The binder covers a patch of the target made of an extended stretch near the N-terminus, one face of a helix bearing both charged and hydrophobic side chains, and the acidic loop after that helix. The target is a putative Zn-dependent protease with an MMP-like domain from Alphaproteobacteria, and the design is a 78-residue minibinder. Every structure and outcome here is a computed view of the interface, not a lab measurement.

Target sequence: MSAPPADSLRHFGPPPSLGEIEEMGRRAYDALPPAFIARCGPVAIRAEEFADPETLEEMGIEDPFELAGLYRGVPLTERGHDDPVGIDMVFLYRRPILDWWAEEEMEFEDLIRHLIVHEIGHHFGFSDEEMEAIETAAD

Starting binder: SELMEIVIEHGAQVLINPVEGDFVELYPKIRDEEVKERFYEIAKRPEKLVAYLQDVFGPDKEIEAEAISPHRIAARVR

In silico complex, binder last:
Amino acid sequence: MSAPPADSLRHFGPPPSLGEIEEMGRRAYDALPPAFIARCGPVAIRAEEFADPETLEEMGIEDPFELAGLYRGVPLTERGHDDPVGIDMVFLYRRPILDWWAEEEMEFEDLIRHLIVHEIGHHFGFSDEEMEAIETAAD
Amino acid sequence: SELMEIVIEHGAQVLINPVEGDFVELYPKIRDEEVKERFYEIAKRPEKLVAYLQDVFGPDKEIEAEAISPHRIAARVR
Repeated sequence: MSAPPADSLRHFGPPPSLGEIEEMGRRAYDALPPAFIARCGPVAIRAEEFADPETLEEMGIEDPFELAGLYRGVPLTERGHDDPVGIDMVFLYRRPILDWWAEEEMEFEDLIRHLIVHEIGHHFGFSDEEMEAIETAAD
Repeated sequence: SELMEIVIEHGAQVLINPVEGDFVELYPKIRDEEVKERFYEIAKRPEKLVAYLQDVFGPDKEIEAEAISPHRIAARVR
């Protein structure tokens, strides 16, 4: 078996796995400025191949490739006084992310950082200028 | 193959994503939109896609091209 050139694995190799995308998300979140993280609180990161059909319907999206990430907060009504509290979730959707990577000039980790900042930032009401500053500062 | 020549000439990156049933999906990253459109048009021709995938996986693989959609390229590779 003739292997492709070793330094060109992205030409022929597999894309990031679900686990690798989750790890990229965790690294991207942990690398954000401490002031941003302090405003957001704990967030879990989960990767899935696509958003499920109910989610796509709620978002008004017909093509599952159009939704690459989603912030889901735990509703206050589900945080009952006697029950354990859940944490908010950011979902990263692998197949749409691959499609997005093919259309952009960014590396995967840069795309994941963009998603993390923008999904969380929109949820907590950051301006576009604030999010862009946070994204570029995270390097 | 004609597709491989495009990849080399334009510095394209093509990710190959294995899916169920010995299928692979291709995600070609091509910066020039006209060249990307040409890549997809050529890839719709099964013999062209098979030639490309034989360049990638080797000539002893059994490859059956799938003509799926303008932005999705898939094949069965055994």

Each trial mutates the parent sequence, meaning the best design so far, and is compared with it. Mutations are always in the binder.

Q: Binder Q13 rests on target W101, binder E25 forms a salt bridge with target R95, and binder K36 grazes target A102 and E103. How would Q13S/E25D/K36R change engagement with the target?

A: It greatly weakens predicted engagement, and the binder cannot be placed reliably. Shortening the strand residues at 13 and 25 may put their partners out of reach, but no single mutation can be blamed.

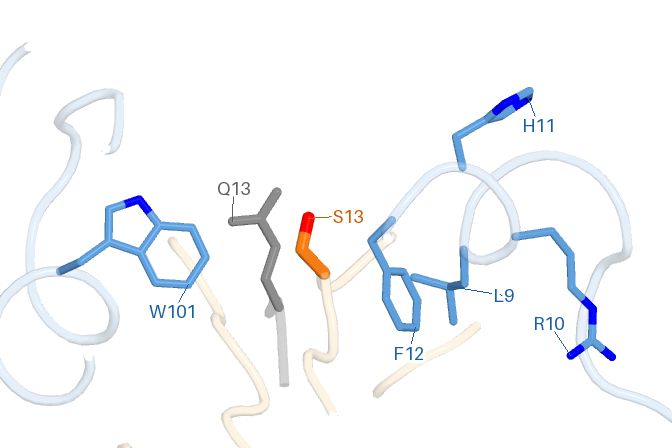
Q13S, with the old side chain gray, the new one orange, and target L9, R10, H11, F12 and W101 blue. Throughout, dashed lines are the polar contacts of just the one model drawn; a bond that most other predictions lack is treated as absent in the text.

Q: Binder Q13, on the first strand, lies against target W101. True or false: Q13I would favor binding.

A: False; predicted binding is about the same, so Q13 stays. Isoleucine still meets target W101, while contacts from binder M4 to target F12 and binder L15 to target F108 drop out. Extra hydrophobicity here seems to bring no net benefit.

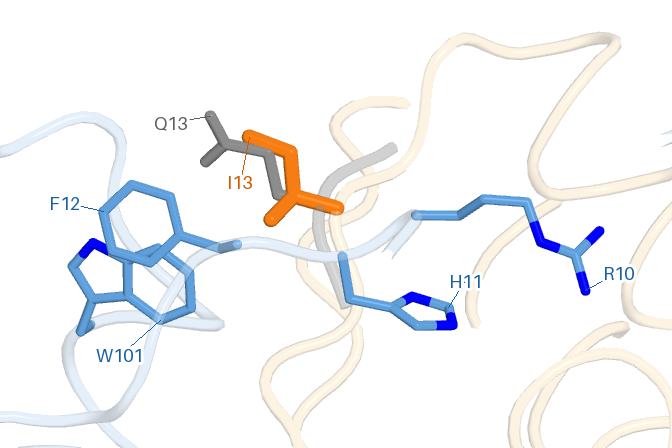
Q13I beside target R10, H11, F12 and W101.

Q: On the first strand, binder I16 touches target F12 and pairs backbones with target G13, while binder N17 touches target P15 and L98 and hydrogen-bonds to R94. On the second, binder K29 hydrogen-bonds to the target backbone at W101, E104 and M106. Would I16M/N17D/K29Q strengthen the grip?

A: Yes, the predicted grip is far stronger, and this becomes the parent sequence. Binder M16 and Q29 preserve those interactions, and D17 forms salt bridges with target R94 and R95. Binder V14 gains contact with target F12 and a backbone hydrogen bond to G13, and binder V19 reaches target R95. An acid facing arginines is an appealing explanation, though this trial does not isolate it.

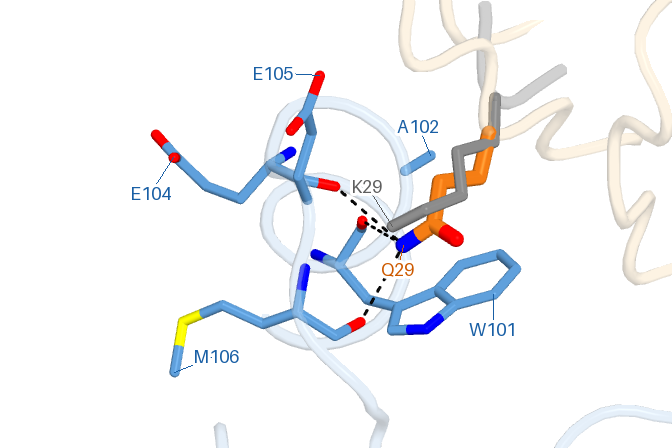
K29Q with target W101, A102, E104, E105 and M106.

Q: Binder Q13 still leans on target W101. Would the Q13F variant outcompete the parent sequence?

A: Plausibly not; they are predicted to be evenly matched, and Q13 remains. Phenylalanine leaves target W101 for the target stretch from R10 to G13, apparently an even trade.

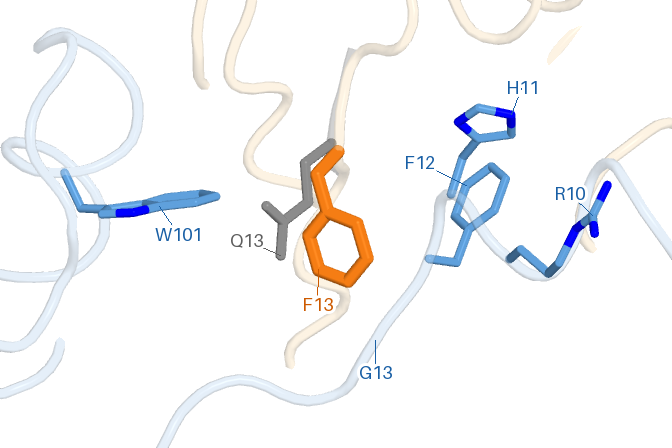
Q13F among target R10, H11, F12, G13 and W101.

Q: Binder I30 sits in a loop and just brushes target A102. How would I30M change engagement?

A: It leaves predicted engagement essentially unchanged and is not kept. Methionine only skims target A102 and E105, probably too lightly to matter.

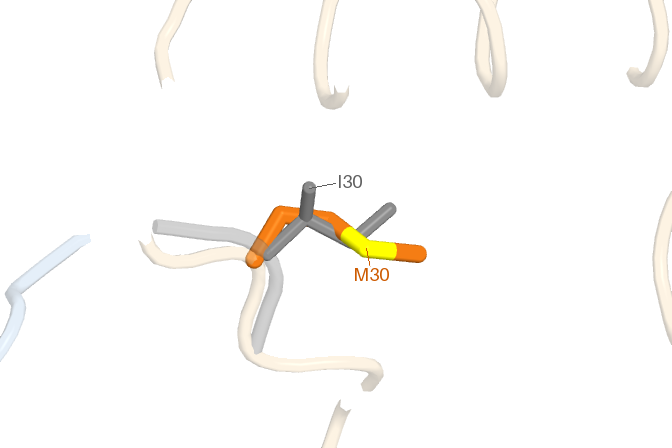
I30M, with no target residue near enough to be drawn.

Q: Next in that loop, binder R31 touches target E105 and forms a salt bridge with E107. True or false: R31D would favor binding.

A: False; it is predicted to disfavor binding strongly. No dependable binding mode emerges. Reversing the charge likely turns attraction to the target's acidic loop into repulsion.

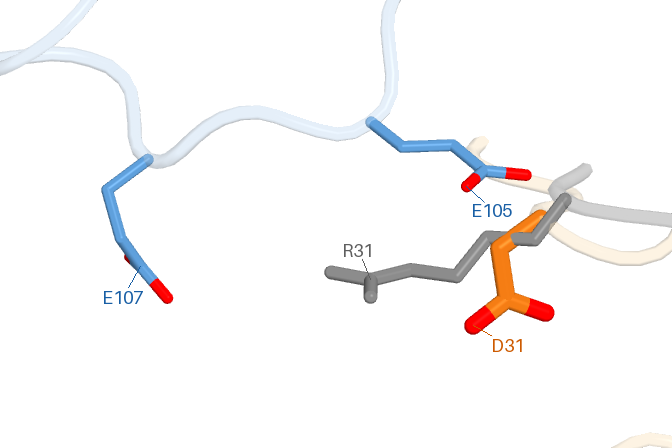
R31D with target E105 and E107.

Q: Binder Q29 hydrogen-bonds to the target backbone at W101, E104 and M106, and lies against W101 and A102. Would Q29K, restoring the original lysine, strengthen the grip?

A: Yes, predicted binding improves, and K29 joins the parent sequence. Lysine keeps those interactions and adds contact with target E105. Its positive charge probably suits the carbonyls at the helix end and the acids nearby. This suggests the earlier gain comes from I16M, N17D or both.

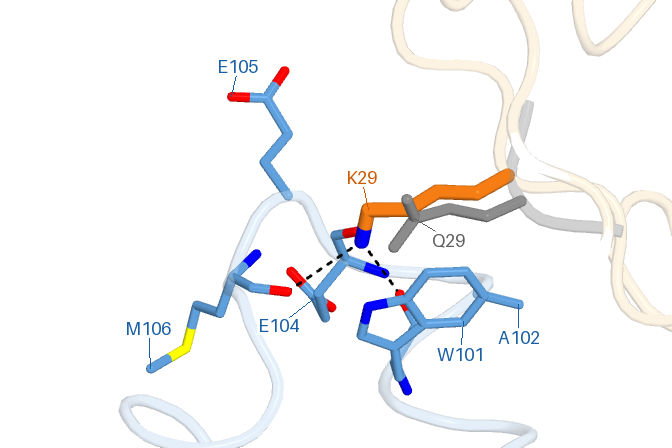
Q29K with target W101, A102, E104, E105 and M106.

Q: Binder I8, in the first helix, has no lasting target contact. Binder M16 meets target F12 and the G13 backbone, and binder R72, on the fourth strand, touches target F65 and forms a salt bridge with D99. Would I8W/M16L/R72H outcompete the parent sequence?

A: No, it is predicted to lose by a wide margin. Binder W8 reaches target P4 and P5, but binder L16 trades its partners for target H11, and binder H72 keeps target F65 without the salt bridge. Losing either the backbone pairing or the charge pair could be responsible.

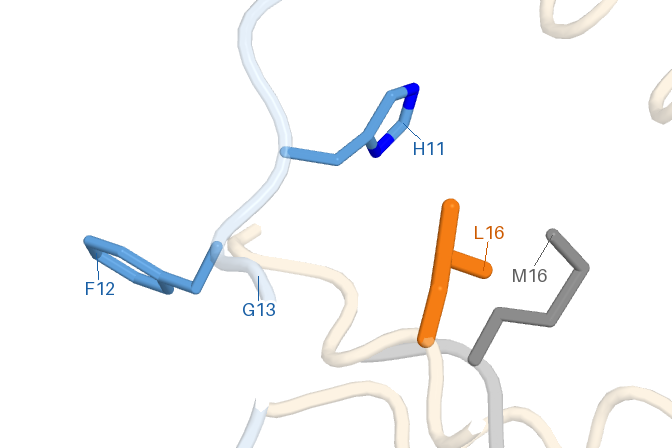
M16L beside target H11, F12 and G13.

Q: Binder Q13 touches target W101, and binder V14 lightly contacts target H11, F12 and G13. Binder H71, in a loop, hydrogen-bonds to target D99 and nestles against A102 and E103. How would Q13S/V14E/H71I change engagement?

A: It sharply weakens predicted engagement, leaving the binder's placement uncertain. A charge beside target F12 or the loss of histidine's hydrogen bond could hurt, but the mutations cannot be separated.

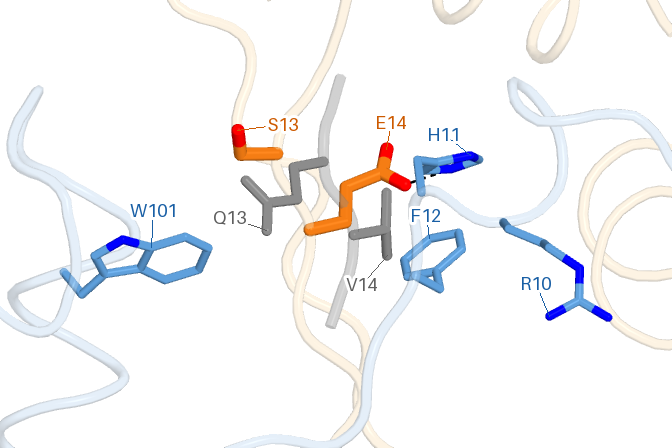
V14E and Q13S with target R10, H11, F12 and W101.

Q: Binder E25, on the second strand, pairs its charge with target R95. True or false: E25P would favor binding.

A: False; computed binding is far worse. Proline touches target R95 without a salt bridge, and binder L15, D17 and Y27 lose contact with target F108, L98 and D99, respectively. Besides lacking the charge, proline has no backbone NH and may distort the sheet.

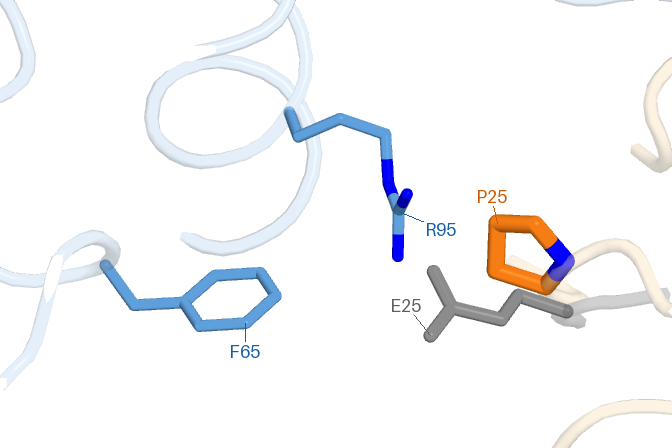
E25P with target F65 and R95.

Q: Binder V7, in the first helix, makes no consistent target contact. Binder M16 holds target F12 and G13, and binder R31 pairs with target E107. Would V7T/M16W/R31H strengthen the grip?

A: No, the modelled grip is much weaker, with no trustworthy arrangement to inspect. Mostly neutral histidine likely forfeits the salt bridge, and tryptophan may crowd the strand pairing, though neither is tested alone.

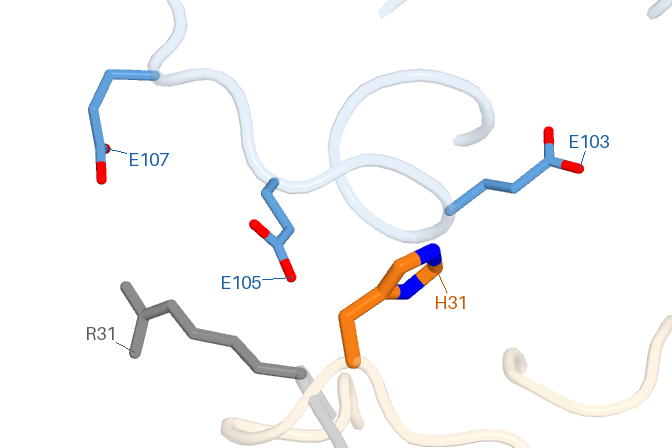
R31H, with the variant laid onto the earlier design's pose, near target E103, E105 and E107.

Q: Binder R72 lies on target F65 while pairing with D99. Would the R72S variant outcompete the parent sequence?

A: No, it is expected to lose heavily, and the binder finds no convincing position. Short, uncharged serine presumably supplies neither interaction.

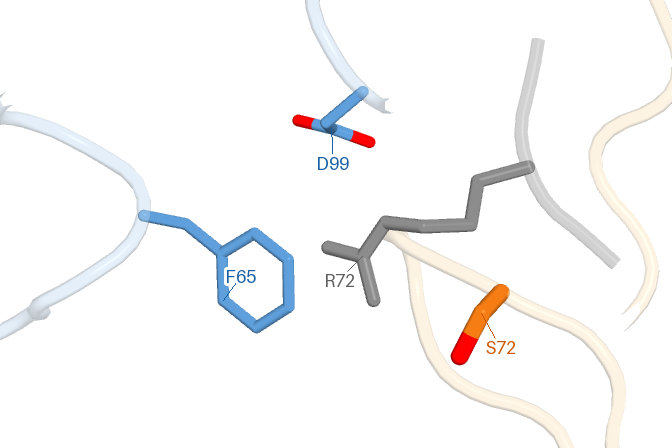
R72S with target F65 and D99.

Q: Binder A12, in the loop before the first strand, has no stable target contact in this parent sequence. How would A12G change engagement?

A: It greatly weakens predicted engagement. The contacts do not explain this well: the glycine backbone hydrogen-bonds to target H11 and binder M4 gains target F12, while binder L15 loses target G13. Added loop flexibility is one possible cost.

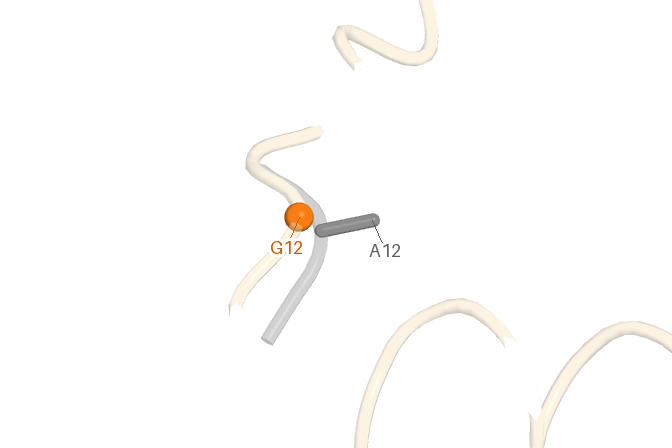
A12G, with no target residue within drawing distance.

Q: Binder P28, on the second strand, makes only glancing contact with target A102. True or false: P28A would favor binding.

A: True; predicted binding is better, and A28 enters the parent sequence. Alanine still only grazes target A102. Elsewhere, binder M4, V7 and Y52 close around target F12, although binder L15 loses target G13 and binder K29 loses target A102 and E105. The benefit seems indirect, perhaps because a strand relieved of proline seats the binder differently.

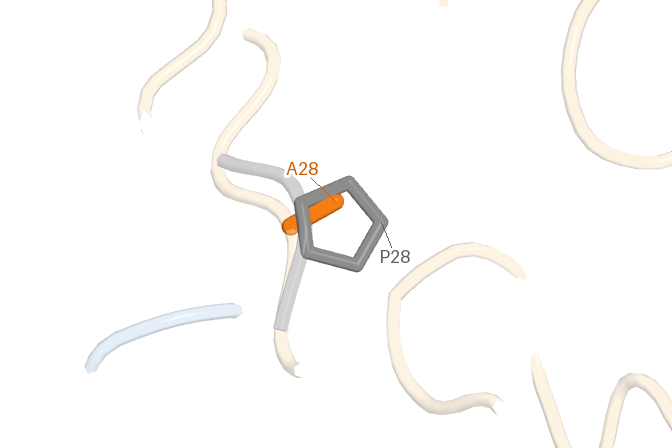
P28A, with no target residue close enough to appear.

Q: In this parent sequence too, binder Q13 sits against target W101. Would Q13M strengthen the grip?

A: No, it weakens the predicted grip. Methionine keeps target W101 and binder K29 regains target A102, but binder V7 and Y52 leave target F12, and binder A12 loses its hydrogen bond to target H11. Since isoleucine and phenylalanine are tolerated in earlier parent sequences, these shifts seem a likelier cause than hydrophobicity itself.

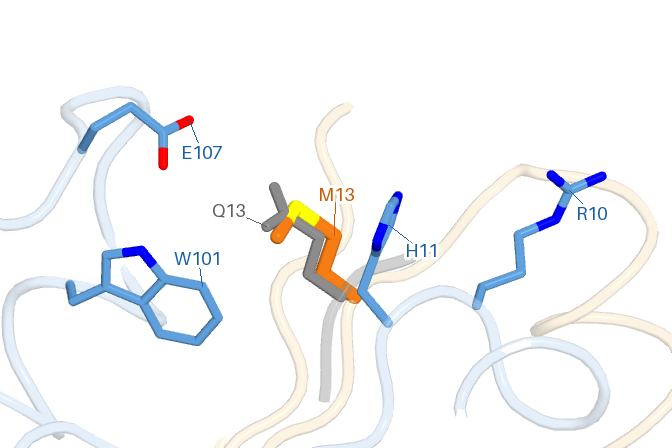
Q13M with target R10, H11, W101 and E107.

Q: Binder R72 still spans target F65 and D99. Would the R72F variant outcompete the parent sequence?

A: No, by prediction it would lose. Phenylalanine keeps target F65 but gives up the salt bridge, and binder V19 and H71 no longer rest against target R95 and D99, respectively. Alongside the serine result, this suggests that bulk does only part of arginine's job.

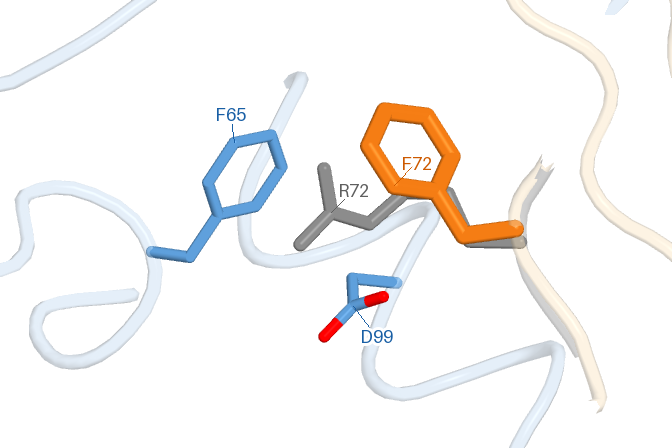
R72F beside target F65 and D99.

The best design overall carries I16M/N17D/P28A. It is predicted to bind far better than the start, with a confidently modelled interface.

Final binder: SELMEIVIEHGAQVLMDPVEGDFVELYAKIRDEEVKERFYEIAKRPEKLVAYLQDVFGPDKEIEAEAISPHRIAARVR

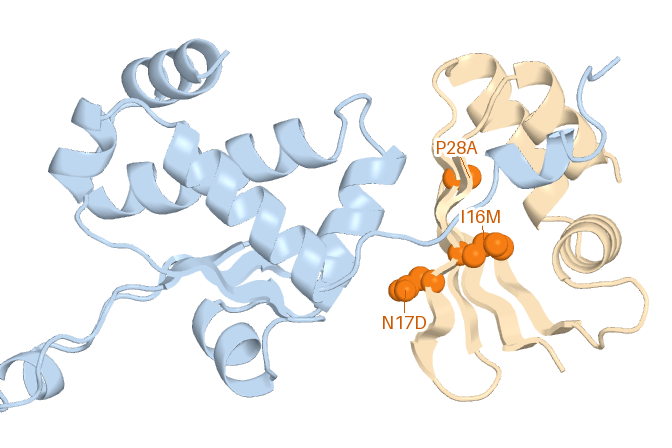
The whole final complex, with the target pale blue, the binder pale orange, and side chains that differ from the start as orange spheres.

The predictions favor a binder whose first strand pairs with the target's N-terminal stretch, through backbone hydrogen bonds from binder V14 and M16. Binder M4, V7, V14, M16, Y52 and V56 give target F12 a hydrophobic surround. Binder L15 adds a nonpolar side chain against target P15, W101 and F108, and binder Y27 an aromatic one against the target helix.

Around that center, they favor complementary charges: acids at binder 17 and 25 for target R94 and R95, lysine at binder 29 for the target's helix end, and arginines at binder 31 and 72 for target E107 and D99. Binder H71 also hydrogen-bonds to target D99.

Within the binder, the predictions disfavor proline at strand positions 25 and 28, glycine at 12, an acid at 31 and loss of the arginine at 72. The substitutions tried at 13 and 30 offer no predicted gain.